# Shaping a minibinder against a DUF4440 protein

Our target is a DUF4440 domain-containing protein from Gammaproteobacteria. The site we are looking at spans a helix, several strands and neighboring loops, and mixes hydrophobic, polar and charged side chains.

Here is the target: MLEQAVYRIGANVQSNLQHAEQLLVLLQSAINQRNWSLFSSCFSEDAVLVNLFGQRLTGPAQLIDYQQQLIDRHQDRVWIYQLLHLQQLDLDTFLINAEQQWYQRGRQHKVGLSCTPLYVAKRQGEKWQICAGNML

And here is our starting design, a helical minibinder of 85 residues: MSEELQKLFLKLASIAYSSGKVEETEKEAKKEAKSLPGKEREEQLIAIELLKGFNKAIQKLRKEKGPDSLISQLDFDDFVEEVEQ

Co-folded model of the target and the binder:
């Protein structure tokens, strides 16, 4: 019935915000804890991400290698994600705009310019995974 | 460095490395600067010099960590911090 469909869409919008925020928190935690199993779970197997300098990364293995290189060179940095905007493209697809920031460990202020990646996330079962994005 | 100059520099660096044509990006940016009014021209010329320095820093990174080393905004931020010291 149309009323039930409208109700489910409204309820899904609220839970979709919670799921998108949870995905960003999981990603942030995985990076800061060097938890590569958790990190891999945030991305689909065929994920494609392009960073600010045009380097294309495909799949969790390349994404882990990239993130590991960054952490190895910047061990005193803490990654922070915040949700800026969420657009649901269909029942199982989000467009997530996030703010990505860095703090130096022991400082109270951000270091450098933030960036604002755009991620496409798809639902797989009860979890959401990033399948495409930029500004990694 | 001012936030405006830092953003201009990041834009040039992003273009240079996304295209893989750092020298061509510097040349085109210098050509474009000739059409800018004084203050903006000066800032773009400064950003080009910063890009040259950043390219040297990335070449050093790749010599030390391997020629296929990936570049991130954190490497840019480190360079900016070094220049300001």
């Amino acid at each position: 019935m149309l009323e039930q469909a409208v109700y489910r869409i409204g309820a899904n919008v609220q839970s979709n915000l919670q799921h998108a925020e949870q995905l960003l928190v999981l990603l942030q935690s995985a990076i800061n804890q060097r938890n590569w199993s958790l990190f891999s779970s945030c991305f689909s197997e065929d994920a494609v991400l392009v960073n600010l300098f045009g380097q294309r990364l495909t799949g969790p293995a390349q994404l882990i290698d990239y993130q590991q290189q960054l952490i190895d060179r910047h061990q005193d940095r803490v990654w922070i994600y915040q949700l800026l905007h969420l657009q649901q493209l269909d029942l199982d697809t989000f467009l997530i705009n996030a703010e990505q920031q860095w703090y130096q460990r022991g400082r109270q202020h951000k270091v450098g310019l933030s960036c604002t990646p755009l991620y496409v996330a798809k639902r797989q079962g009860e979890k959401w995974q990033i399948c495409a994005g930029n500004m990694l | 460095m001012s936030e405006e100059l830092q953003k201009l520099f990041l834009k040039l660096a992003s273009i240079a490395y996304s295209s893989g044509k750092v020298e061509e990006t510097e040349k085109e940016a210098k050509k474009e600067a000739k059409s800018l009014p004084g203050k903006e021209r000066e800032e773009q010329l400064i950003a080009i010099e910063l890009l040259k320095g950043f390219n040297k820093a990335i070449q050093k990174l790749r010599k030390e960590k391997g020629p296929d080393s990936l570049i991130s905004q954190l490497d840019f931020d480190d360079f900016v911090e070094e220049v300001e010291q």

Every structure and outcome that follows is computed, and none is measured. Each mutant is built from the best design so far, the current lead, and compared with it. Replacements are always in the binder.

## 1. D77Y

We begin on binder helix 4, where D77 only grazes target V111, G112 and L113. The predicted verdict on D77Y is stabilizing for binding, and it becomes the current lead.

The tyrosine lies against target W102, G112 and L113. Binder E3 and K7 also reach L113, while binder Q73 trades its hydrogen bond to that residue's backbone for contact with target C115. An aromatic ring probably suits this largely nonpolar patch better than a short, charged side chain.

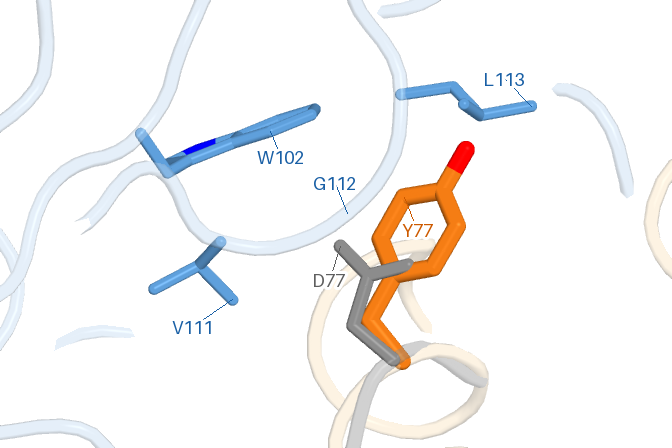
D77Y, with the old side chain gray, the new one orange, and target W102, V111, G112 and L113 blue. These views use one predicted model apiece and draw its polar contacts as dashes; the description keeps to bonds found in a majority of the models.

## 2. R62N+L74V

Binder R62, on helix 3, brushes target Q55, while binder L74, on helix 4, nestles among target H74, R77, W79 and W102. When R62N+L74V is modeled, the complex is greatly destabilized, so we keep the current lead.

No reliable binding arrangement emerges. Valine is shorter than leucine and less comfortable in a helix, which may matter, but we cannot separate the two replacements.

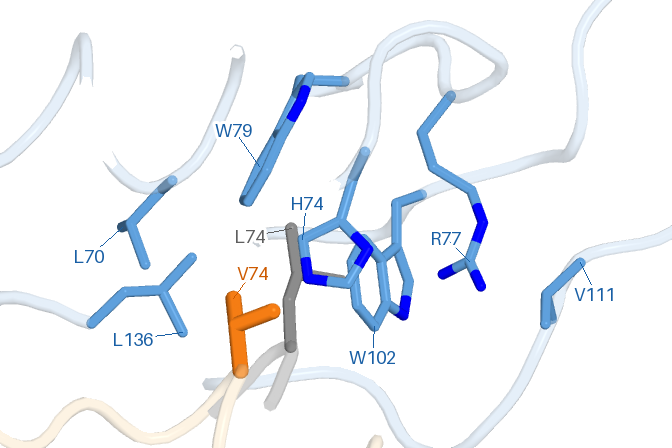
L74V among target residues including H74, R77, W79 and W102.

## 3. I71Y

In the loop before helix 4, binder I71 touches target F53, and its backbone hydrogen-bonds to target N51 and Q55. The model suggests that I71Y leaves affinity far lower than before, and we set it aside.

The binder can no longer be placed with confidence. Perhaps the bulky ring displaces the loop and pulls its backbone away from those partners.

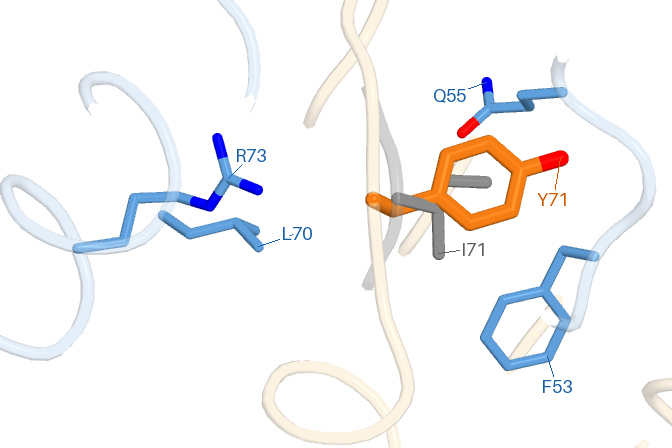
I71Y beside target F53, Q55, L70 and R73.

## 4. Q6N

On helix 1, binder Q6 just skims target L113. The computed binding call for Q6N is a loss, so glutamine stays.

Asparagine makes fuller contact with L113, but binder S18 loses its hydrogen bonds to the backbone of target L52 and G54. A closer fit here may shift the helix at the expense of its other end.

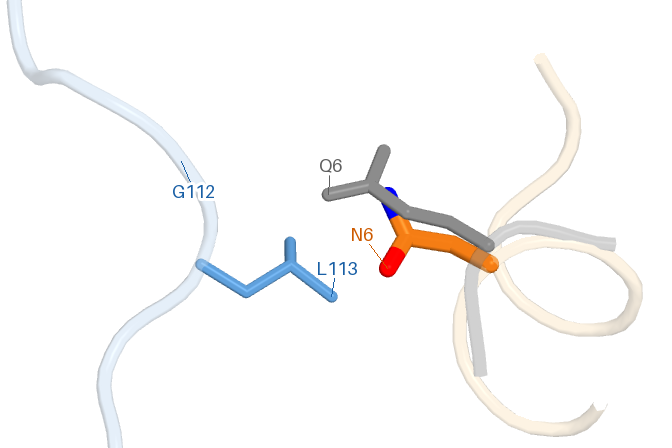
Q6N near target G112 and L113.

## 5. L70W

Back in the loop, binder L70 rests on target Q55, Y66 and Q69, with backbone hydrogen bonds to target Q69 and R73. For L70W, the predicted verdict is stabilizing, and we carry it forward alongside D77Y.

Tryptophan keeps those contacts, reaches target L57 and hydrogen-bonds to target D65. Binder E81 also gains a hydrogen bond to target H109. The indole likely fits because it offers both a broad nonpolar face and a hydrogen-bond donor.

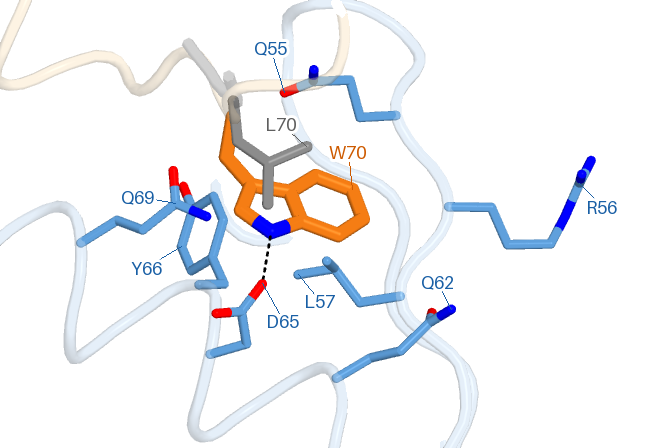
L70W with target residues including Q55, L57, D65, Y66 and Q69.

## 6. Q73L

Binder Q73, on helix 4, sits against target L52 and C115. When Q73L is modeled, the complex is essentially unaffected, and the current lead stands.

Leucine adds contact with target W102, while binder S14 loses its packing against target L52. These changes may simply cancel.

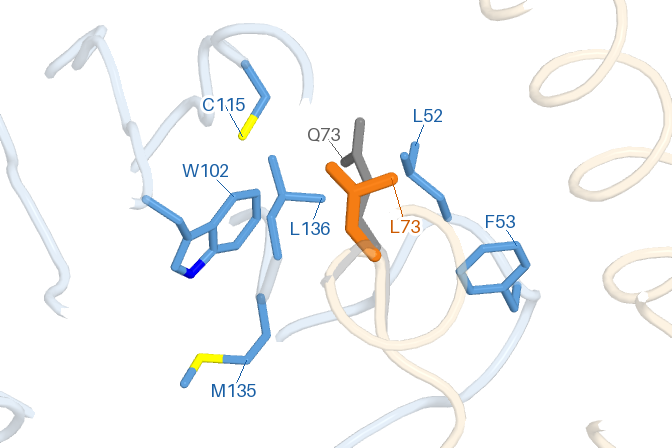
Q73L with target residues including L52, W102 and C115.

## 7. L74A

Now we return to binder L74 and its target neighbors H74, R77, W79 and W102. The model suggests that L74A leaves affinity lower than before, so we retain leucine.

Alanine still touches H74 and W102 but no longer reaches R77 or W79. Binder E81 loses its links to target R77 and H109, and binder S14 its packing against target L52. A methyl group seems too small to fill this pocket.

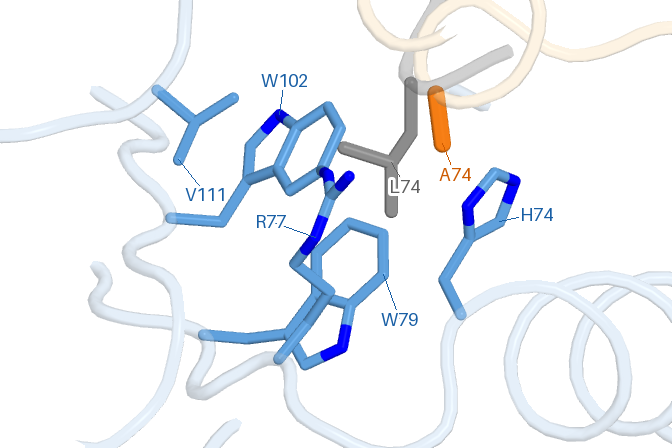
L74A facing target H74, R77, W79, W102 and V111.

## 8. L61R

On helix 3, binder L61 leans against target R73. The computed call for L61R is a loss, and we leave it behind.

The contact persists, but now positive charge sits beside positive charge, and repulsion is the likely cost. Elsewhere, binder Y77 gains a hydrogen bond to the backbone of target L113, while binder E81 loses its bond to target H109.

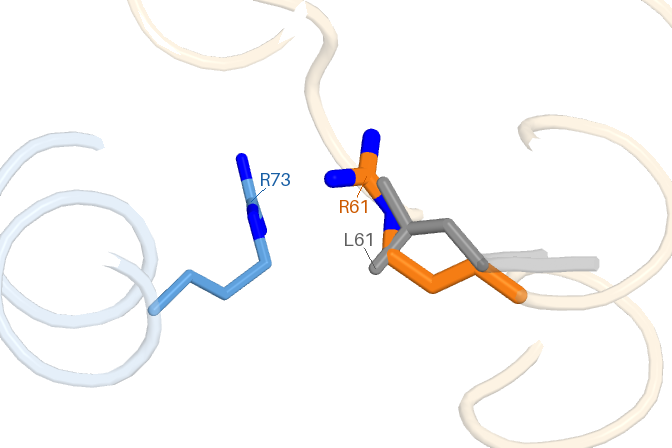
L61R beside target R73.

## 9. K7Q+D78E

Binder K7, on helix 1, touches target L113. Binder D78, on helix 4, contacts and hydrogen-bonds to target H74 and forms a salt bridge with target R77. The predicted verdict on K7Q+D78E is stabilizing, and both join the current lead.

Q7 still touches L113, and E78 keeps the salt bridge and the H74 contact, though not the hydrogen bond. These contacts do not explain the gain, and we cannot credit either replacement alone.

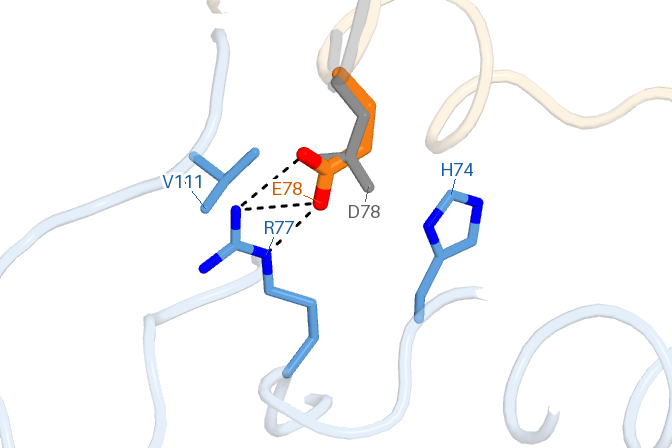
D78E near target H74, R77 and V111.

## 10. A13L+L74A

Binder A13, on helix 1, lies at the fringe of target F53, while binder L74 now contacts target H74, W79 and W102. When A13L+L74A is modeled, the complex is severely destabilized, and neither replacement is kept.

The prediction settles on no convincing arrangement. L74A was already unfavorable in an earlier lead, but this pair cannot tell us how the damage divides.

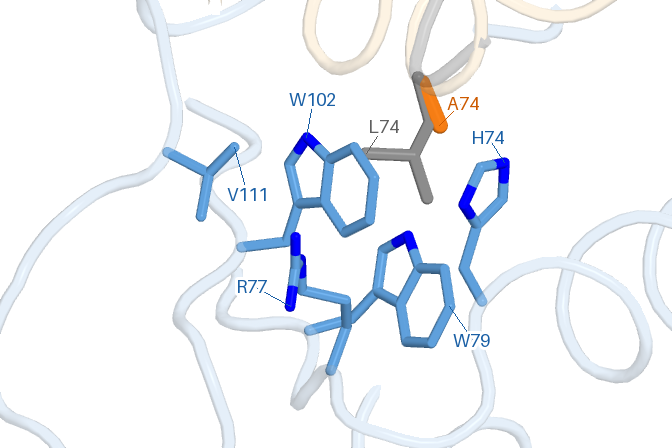
L74A amid target H74, R77, W79, W102 and V111.

## 11. A13L

What about A13L alone, where the binder's alanine scarcely meets target F53? The model suggests that it leaves affinity far lower than before, so alanine stays.

Leucine does engage F53, and the backbone of binder S69 gains a hydrogen bond to target Q55. But target L52 loses its contact with binder L10 and its backbone hydrogen bonds to binder S14 and S18. The extra bulk probably wedges helix 1 away from this target loop.

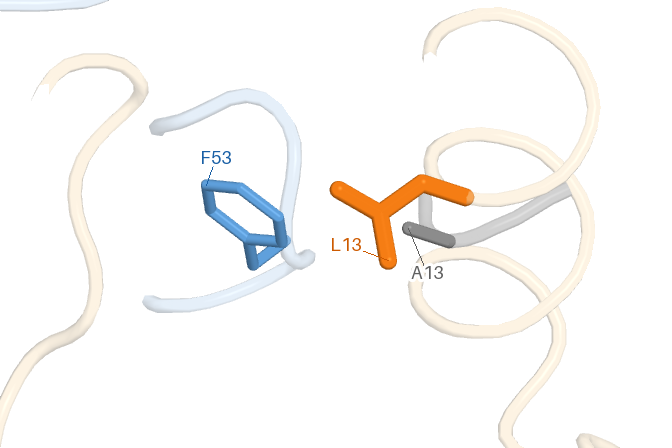
A13L next to target F53.

## 12. D75S

On helix 4, binder D75 forms a salt bridge with target R73 and a hydrogen bond with target H74. The computed call for D75S is a large loss, and we keep aspartate.

We get no trustworthy complex to inspect. Serine is shorter and uncharged, so it presumably cannot hold those partners as the carboxylate does.

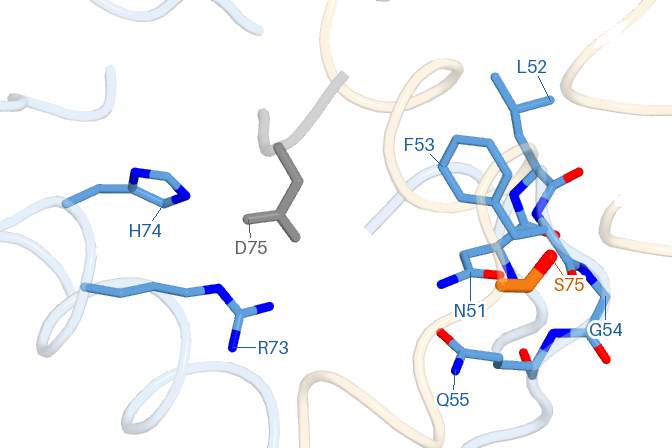
D75S laid onto the earlier design's pose, with target residues including R73 and H74.

## 13. L61R

L61R comes up again, now in a lead carrying K7Q+D78E, where binder L61 still rests against target R73. The predicted verdict is destabilizing, and the current lead is unchanged.

The like charges again sit close together. This time no contacts change elsewhere, which strengthens the case for repulsion.

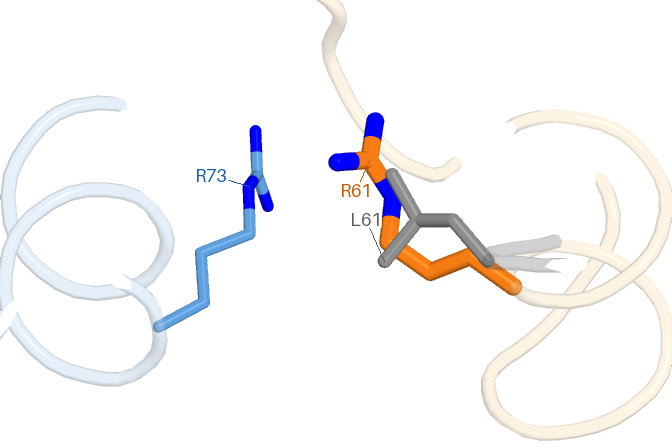
L61R and target R73.

## 14. E43Q

Binder E43, on helix 3, has no persistent contact with the target. When E43Q is modeled, the complex is about as stable as before, and we do not adopt it.

Glutamine finds no steady partner either, so this charge probably matters little to the interface.

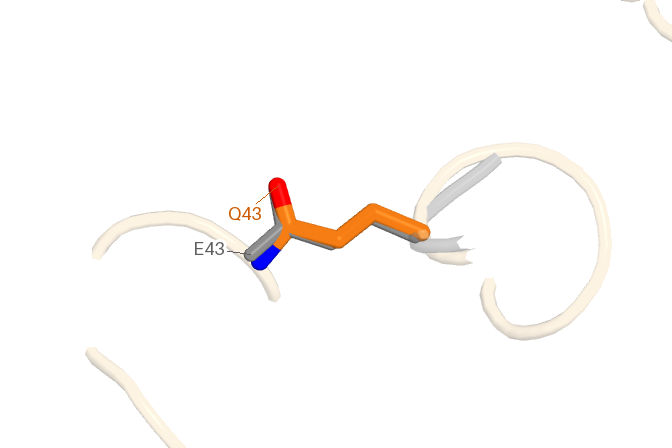
E43Q, with no target residue close enough to be drawn.

## 15. K65N+Q73L

Binder K65, on helix 3, makes no lasting target contact, and binder Q73 now touches target C115. The model suggests that K65N+Q73L leaves affinity much lower than before, so we discard the pair.

No dependable placement is found. Q73L was neutral earlier, which casts suspicion on asparagine, a poor helix former. But K65N is untested alone and the lead has since changed, so the cause remains open.

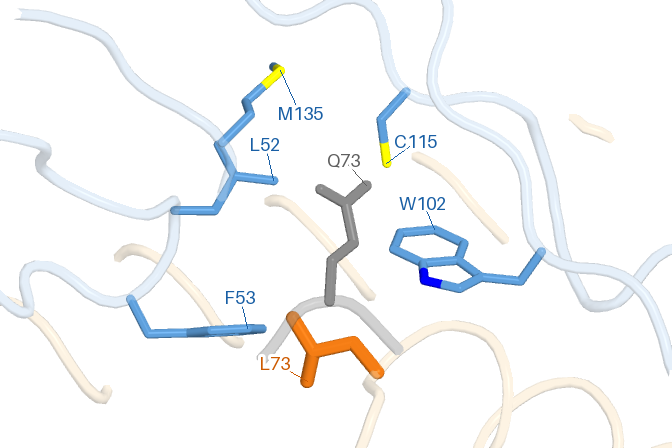
Q73L laid onto the earlier design's pose, near target L52, F53, W102, C115 and M135.

## 16. Q73L+L74A

Here adjacent binder residues change together: Q73, against target C115, and L74, against target H74, W79 and W102. The computed call for Q73L+L74A is a large loss, and the current lead stays.

The binder's position becomes uncertain. An underfilled pocket plausibly contributes, since every mutant that shrinks L74 fares worse, though that alone does not explain the size of this drop.

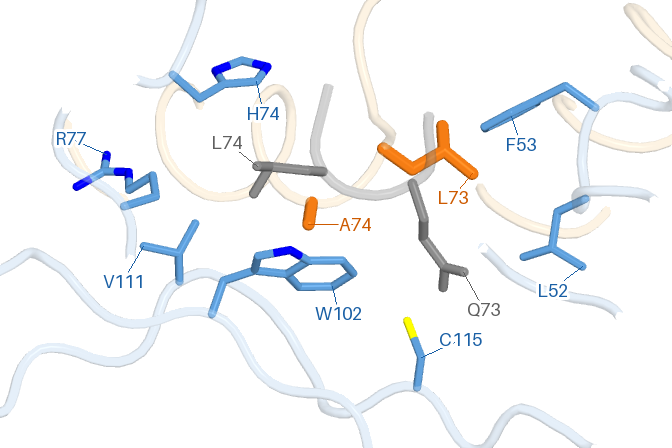
Q73L+L74A laid onto the earlier design's pose, with target residues including H74, W102 and C115.

## What this target wants

The best design is mutant 9, carrying K7Q+L70W+D77Y+D78E. It is predicted to bind far better than the start, with a confidently modeled interface.

Its sequence is: MSEELQQLFLKLASIAYSSGKVEETEKEAKKEAKSLPGKEREEQLIAIELLKGFNKAIQKLRKEKGPDSWISQLDFYEFVEEVEQ

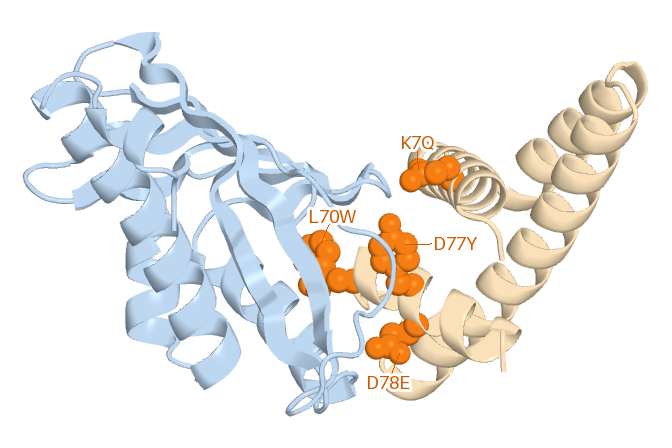
The whole final complex, with the target pale blue, the binder pale orange, and side chains that differ from the start as orange spheres.

The predictions favor large aromatics at two binder positions: tryptophan at 70, reaching target L57 and D65, and tyrosine at 77, covering target W102 and the loop from V111 to L113. Between them, they favor keeping isoleucine at 71 and a full-sized leucine at 74.

They also favor acidic residues along binder helix 4, with D75 pairing with target R73, and E78 and E81 with target R77. E78 earns its place only together with Q7. On helix 1, a small alanine at 13 appears to let binder S14 and S18 reach the target's backbone, and glutamine is preferred to asparagine at 6.

What the predictions discourage in the binder is extra bulk at 13 or 71, a smaller side chain at 74, losing the carboxylate at 75, and a positive charge at 61 facing target R73. And as Q6N and A13L suggest, a new local contact can be a poor trade if it costs hydrogen bonds elsewhere.